Interviewer: Let's begin with the surface the binder covers: a patch of helix and loop residues, plus one strand residue, on a response regulator receiver protein from Candidatus Halobonum tyrrellensis. The chain shown may be only one domain of it. Every structure and binding effect we discuss is computed, and none has been measured at the bench.
Target sequence: MLIVDDDPGVRDLHAAFLDPDYRVVTADTGDRALDLFDATVDVVLLDRQLGRSTGREVLDRIRDRGFDCRVAMVSALPFDADVADAPIDDYLTKPVSREQLAGTVDRLLARDGRGRRRTGRSDPSAR
Starting binder, 86 residues: HNPNLSPEARAELARLQRELDRLNGKMQKIIRRMIRTVRRYKAALGVDPAEVRRDARLLRRLWRRLDKLDRKRAAVQARYAAVLAQ

Computed backbone of the complex, before any changes:
């Protein structure tokens, strides 16, 4: 999985929350994230603001390449109209807890966690 | 802000929002301490075993406190949504 966040303290903390249980790669810019991205990336935790670029721009480029990874935005900004139409699977507002972050990653990875495909949509709050 | 809500419902939403703000502030203080602790832990690896152990214990304590605050926040968020829906 990939964590994209330009704040080194937050990036390191979120990686520490997940690292024992997941293979985590981190990026501090949108360009670095796209360089590290490949078909093996299943979950992306994406900051909405990335200095010279935005998380939305990174997301759009990921989707334009046809990748079907799961994306959660993790941001100090609340969910609002600017991201309501973004093709994301979840939105977490900072501050986030370890259980919240790990629980979100588990949910996004789980198509029942046993290799079954996920059926049904469960995201009326994703609007 | 919903103008069709009763004055009592609006007052309750305002109270719940203040509680959410308080919980978010407490969580951010813990997160700042955790970030410093992770930095200290990493710098002590292979250098100061007593500091490594101390920081590991502190991180586990802070993780549990953060998770407890998040569970309280989730309960307040649920009540906020319930009041808003009425």
What does the patch offer, and how does the starting binder meet it?

Designer: It has two characters. Target residues G9, V10, L13, A16, F17 and P95 are largely nonpolar, while D12, S97, R98, E99 and Q100 bring charge and polarity. The binder's helix 1 covers the nonpolar part with M27, Q28, I31, M34 and I35, and its K42 forms a salt bridge with D12. Helix 2 handles the polar part through D67, D70, R71 and R73, with W63 against F17 and R98. This binder is the first reference.

Interviewer: Take helix 2 first. What happens with D to L at position 70?

Designer: Predicted affinity falls sharply, so the reference stays. D70 hydrogen-bonds to the target's S97 and packs against it. The L70 mutant gives no binding pose the model trusts, so its contacts can't be read. A likely reason is that leucine's nonpolar side chain cannot replace that hydrogen bond.

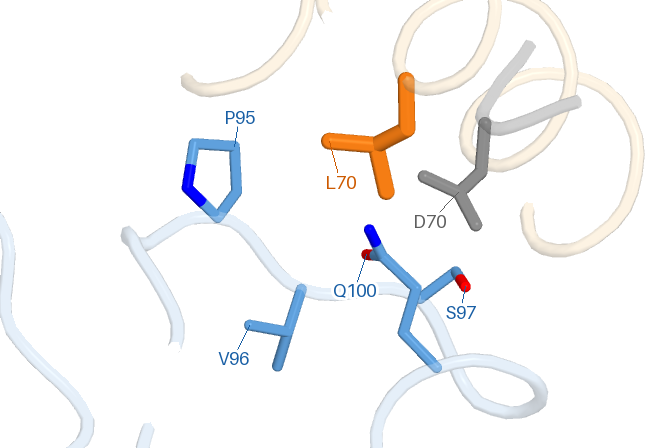
D to L at position 70, near target residues P95, V96, S97 and Q100; the old side chain is gray, the new one orange and the target blue. Dashes in these pictures mark polar contacts in a single prediction; only those that persist from model to model count as bonds in the text.

Interviewer: And a double mutant, D to H at both 67 and 70?

Designer: It is a far poorer predicted binder, and the reference is kept. D67 hydrogen-bonds to the backbone of R98 and E99, despite sitting near E99's like charge. In the mutant, H67 has no steady contact, H70 only just reaches P78, and the binder settles in a different pose. Histidine is bulkier than aspartate and lacks its full negative charge, which may be why the old arrangement is lost. The two mutations can't be judged separately.

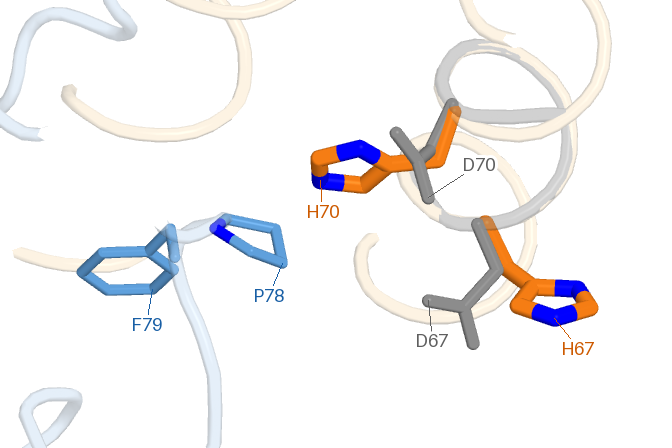
D to H at positions 67 and 70, with the old binder laid onto the new pose and target residues P78 and F79 drawn.

Interviewer: Over to helix 1. How about I to V at position 31?

Designer: This one is predicted to boost binding, and V31 joins the reference. I31 packs against L13 and P95 of the target; the smaller V31 touches both only lightly. Fewer contacts don't explain a gain. Perhaps the slimmer side chain simply fits better, but that is a guess.

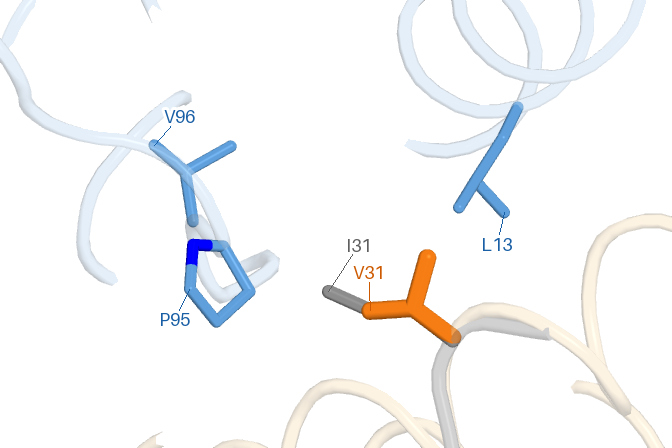
I to V at position 31, beside target residues L13, P95 and V96.

Interviewer: With V31 in place, what does D to N at position 67 do?

Designer: The mutant is a poorer predicted binder, so D67 remains. In the current reference D67 hydrogen-bonds to S97 as well as to the backbone of R98 and E99. N67 keeps only the E99 hydrogen bond and its packing there. Losing the negative charge also removes the repulsion from E99, yet that relief apparently doesn't make up for the lost hydrogen bonds.

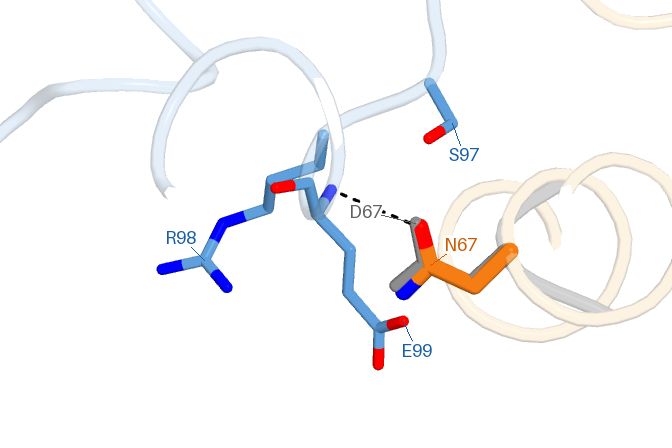
D to N at position 67, with target residues S97, R98 and E99.

Interviewer: Position 70 again, this time D to T?

Designer: Predicted affinity falls, though less drastically than with leucine, and D70 stays. T70 still hydrogen-bonds to S97 and even adds packing on Q100. What goes missing is next door: D67 loses its hydrogen bond to the backbone of R98. That may account for the drop, since T70's own contacts don't.

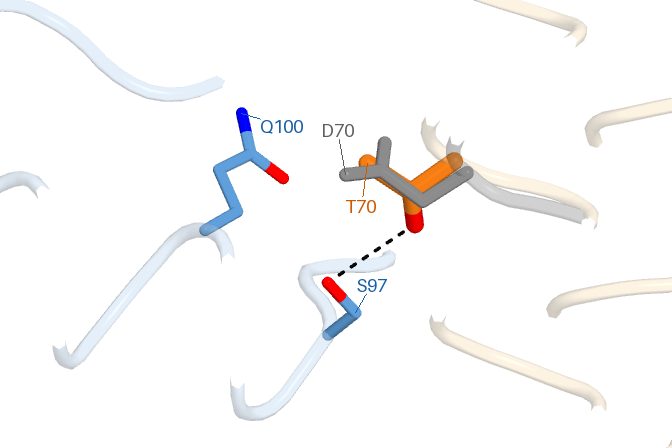
D to T at position 70, near target residues S97 and Q100.

Interviewer: Next is a pair on helix 2: W to F at position 63 and D to Q at position 70.

Designer: Together they make a better predicted binder, and both enter the reference. F63 keeps W63's packing on F17 and R98 with a smaller aromatic ring. Q70 gives up the hydrogen bond to S97 but packs on both S97 and Q100; its longer, uncharged side chain may suit that polar spot. Nothing here shows which mutation earns the gain.

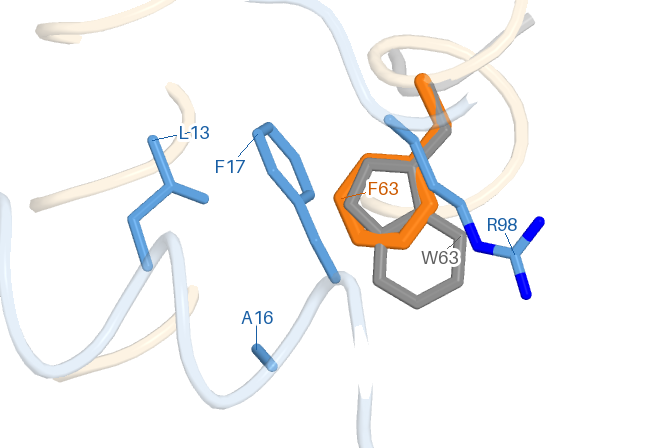
W to F at position 63, near target residues L13, A16, F17 and R98.

Interviewer: Position 20 on helix 1: L to R?

Designer: Predicted affinity barely moves, and the reference is unchanged. Neither L20 nor R20 has a steady contact with the target, so even a swap from nonpolar to positively charged has little to act on.

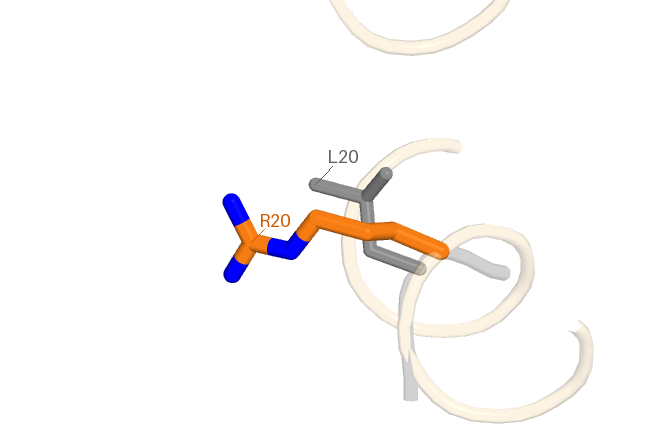
L to R at position 20, where no target residue is close enough to be drawn.

Interviewer: Then the reverse kind of swap, R to V at position 22?

Designer: Again the mutant is predicted to bind about as well as the reference, which stays as it is. R22 makes no steady contact with the target, and neither does V22. Removing a charge here seems to matter as little as adding one at position 20.

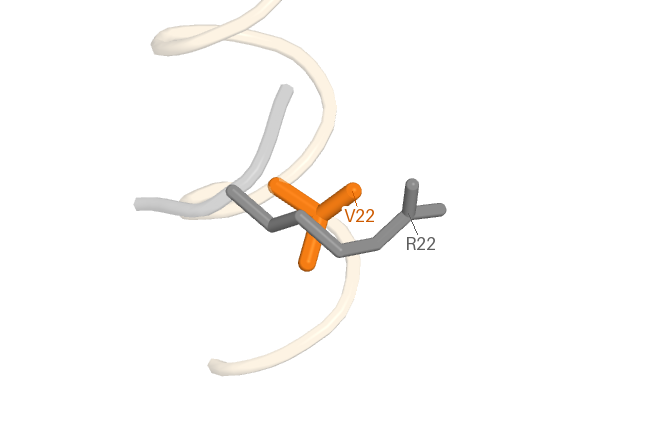
R to V at position 22, where no target residue is close enough to be drawn.

Interviewer: What about Q to A at position 28 together with D to N at position 67?

Designer: Binding is predicted to diminish greatly, so neither is carried forward. Q28 packs on P95, and the shorter A28 hardly reaches it. N67 keeps its hydrogen bonds to S97 and the E99 backbone but loses the one to the R98 backbone. D to N alone is already unfavorable in an earlier background; the smaller A28 may add to the loss, but this pair can't prove it.

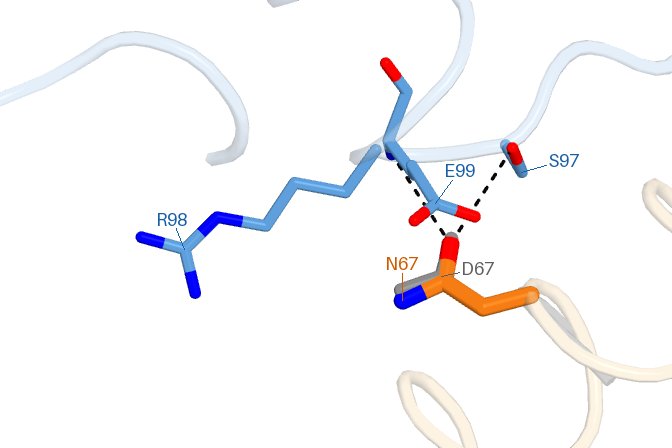
D to N at position 67, from the double mutant, with target residues S97, R98 and E99.

Interviewer: Position 31 now holds V. How does V to R fare?

Designer: It is a much poorer predicted binder, and V31 stays. V31 lightly touches L13 and P95, both nonpolar. With R31 the model finds no pose it can stand behind. Presumably a long, charged side chain is poorly matched to those neighbors.

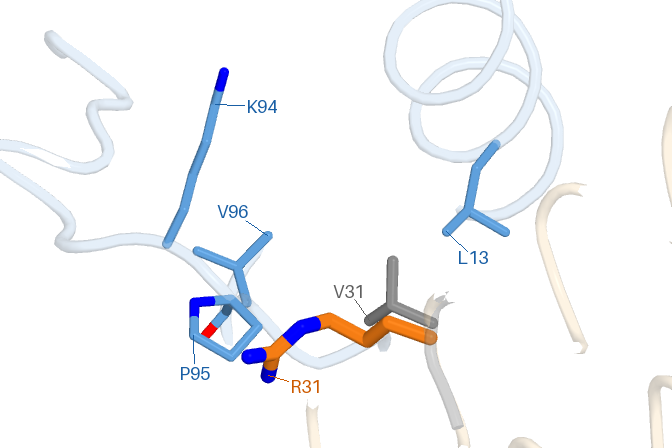
V to R at position 31, with the mutant laid onto the earlier design's pose and target residues L13, K94, P95 and V96 drawn.

Interviewer: Now one mutation on each helix: V to I at position 38 and R to F at position 73.

Designer: Predicted affinity drops steeply; the reference keeps V38 and R73. V38 packs on D12, while R73 hydrogen-bonds to the backbone of P95 and to Q100. In the mutant the whole pose changes: I38 lands on A84, and F73 packs on T93 and K94. Phenylalanine can't make R73's hydrogen bonds, which may contribute, but the two mutations aren't separated.

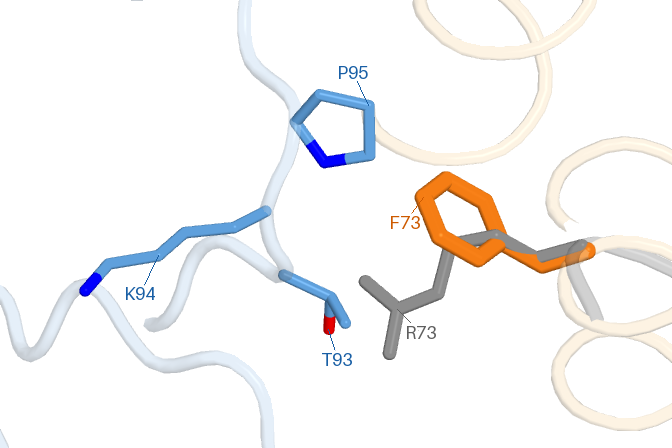
R to F at position 73, with the old binder laid onto the new pose and target residues T93, K94 and P95 drawn.

Interviewer: D to E at position 67 keeps the charge. What then?

Designer: The mutant is still a far poorer predicted binder, and D67 stays. Oddly, E67 shows the same contacts as D67: hydrogen bonds to S97 and to the backbone of R98 and E99, with E99's like charge nearby. The contacts therefore don't explain the fall. Glutamate's extra length may fit badly, but that is only a possibility.

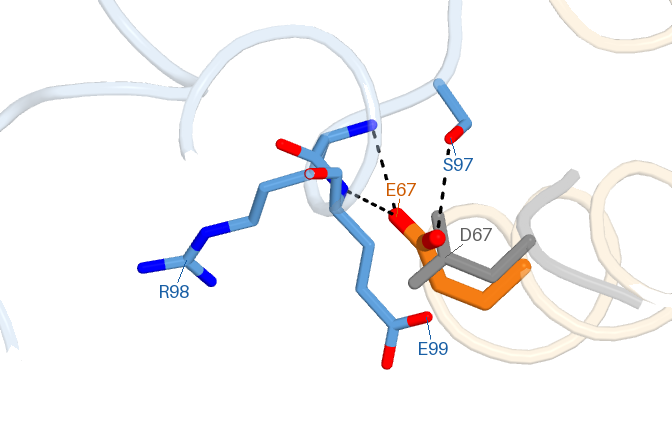
D to E at position 67, with target residues S97, R98 and E99.

Interviewer: Back on helix 1, how does M to A at position 34 turn out?

Designer: It is a better predicted binder, and A34 enters the reference. M34 packs on L13 and F17; A34 keeps only L13. Meanwhile V31, V38 and F63 all gain packing on L13. The smaller side chain may leave room for these neighbors to share that leucine.

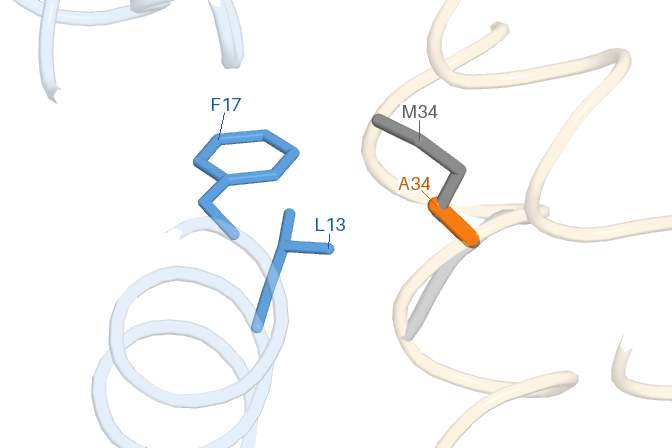
M to A at position 34, beside target residues L13 and F17.

Interviewer: And F to Y at position 63, in that new reference?

Designer: Predicted affinity stays about level, so F63 is retained. F63 packs on L13, A16, F17 and R98; Y63 keeps F17 and R98 but not the other two. Tyrosine is still aromatic, which may be enough to hold the balance despite its added polar group.

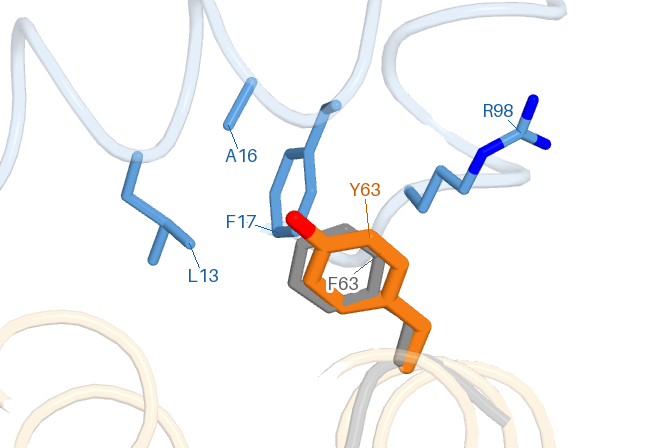
F to Y at position 63, with target residues L13, A16, F17 and R98.

Interviewer: Suppose position 67 goes from D to F?

Designer: Binding is predicted to diminish severely, and D67 remains. In this reference D67 also forms a salt bridge with R98, on top of its hydrogen bonds. F67 has no steady contact, and the binder adopts another pose. A large nonpolar ring can supply neither the charge nor the hydrogen bonds.

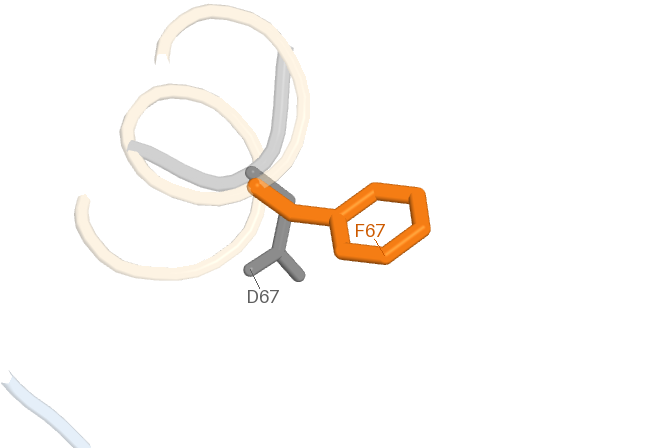
D to F at position 67, with the old binder laid onto the new pose and no target residue close enough to be drawn.

Interviewer: Two trims on helix 1 next: I to V at position 35 and V to A at position 38.

Designer: The double mutant is a far poorer predicted binder, so the reference holds. I35 packs on G9, V10 and L13, and V35 loses V10. V38 packs on D12 and L13, while A38 has no steady contact. Less nonpolar bulk probably means less cover for this part of the target, though the two losses can't be weighed apart.

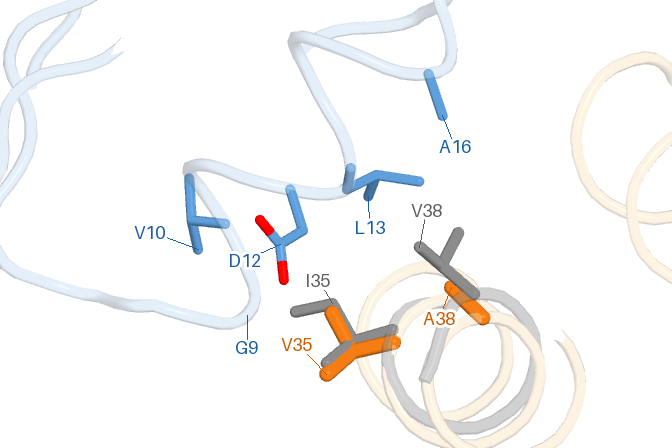
I to V at position 35 and V to A at position 38, near target residues G9, V10, D12, L13 and A16.

Interviewer: How about F to M at position 63 with R to K at position 64?

Designer: There is little change in predicted affinity, and neither mutation is adopted. M63 holds on to A16, F17 and R98 but drops L13, which V31 also stops packing on. Position 64 has no steady contact with either side chain, and lysine keeps arginine's positive charge. Methionine's nonpolar bulk may largely stand in for the ring.

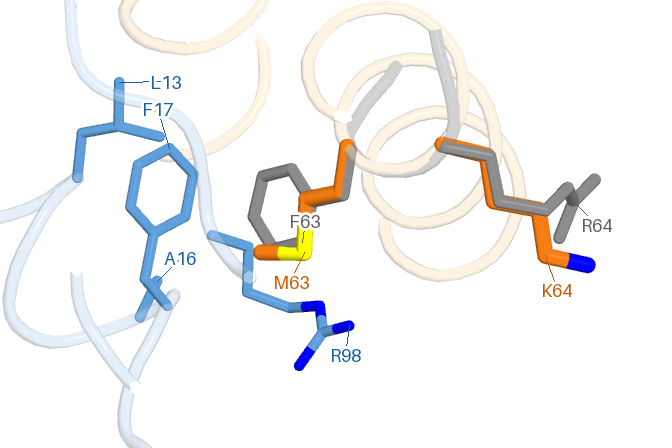
F to M at position 63, from the double mutant, with target residues L13, A16, F17 and R98.

Interviewer: And D to E at position 67 combined with R to V at position 73?

Designer: Predicted affinity falls heavily, and the reference stands. The pose shifts, and neither E67 nor V73 has a steady contact. Valine can't replace R73's hydrogen bonds to Q100 and the P95 backbone. Still, D to E alone is already very unfavorable, so the share due to position 73 remains unknown.

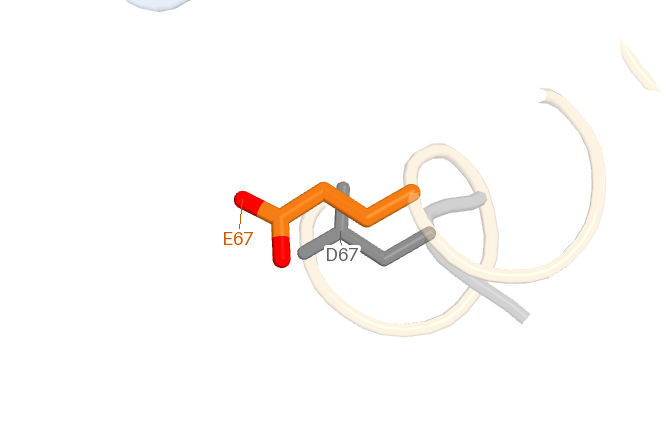
D to E at position 67, from the double mutant, with the old binder laid onto the new pose and no target residue close enough to be drawn.

Interviewer: So which design ends up as the overall best?

Designer: The reference carrying V31, A34, F63 and Q70. It is a far better predicted binder than the starting design, and its modelled interface is confident.
Final binder: HNPNLSPEARAELARLQRELDRLNGKMQKIVRRAIRTVRRYKAALGVDPAEVRRDARLLRRLFRRLDKLQRKRAAVQARYAAVLAQ

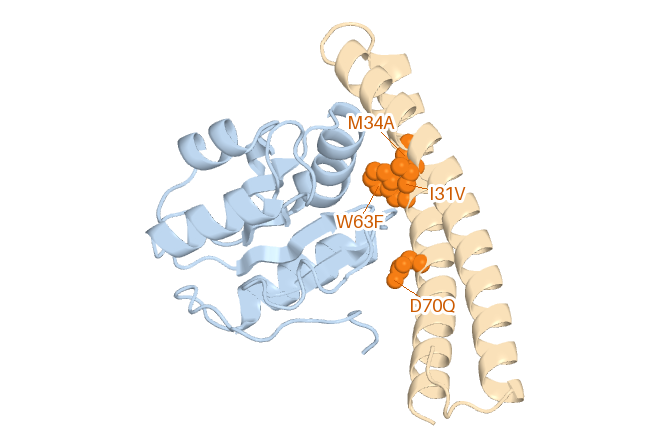
The whole final complex, with the target pale blue, the binder pale orange and the side chains that differ from the start as orange spheres.

Interviewer: What does this target want from a binder?

Designer: On helix 1, the predictions favor modest nonpolar side chains around the target's L13: V at 31 and A at 34, with I35 and V38 left intact. Small isn't always better, since trimming 35 and 38 together is costly, and a charged R at 31 is to be avoided. Q28 is best kept on P95, though its only test comes paired with a mutation at 67.

On helix 2, position 67 is the most exacting: N, E and F each do worse alone, so the predictions favor D, near R98 and the backbone of R98 and E99. Position 63 wants nonpolar bulk against F17 and R98, with F, Y and probably M about equal. At 70, L and T are unfavorable; Q is in the best design, but it arrives with F63, so its own merit is unproven. R73 looks worth keeping for its hydrogen bonds, though both replacements are tested only in pairs. K42 with D12 and R71 with E99 pair opposite charges sensibly, but no mutation tests them. Positions 20 and 22, away from the target, have little predicted influence.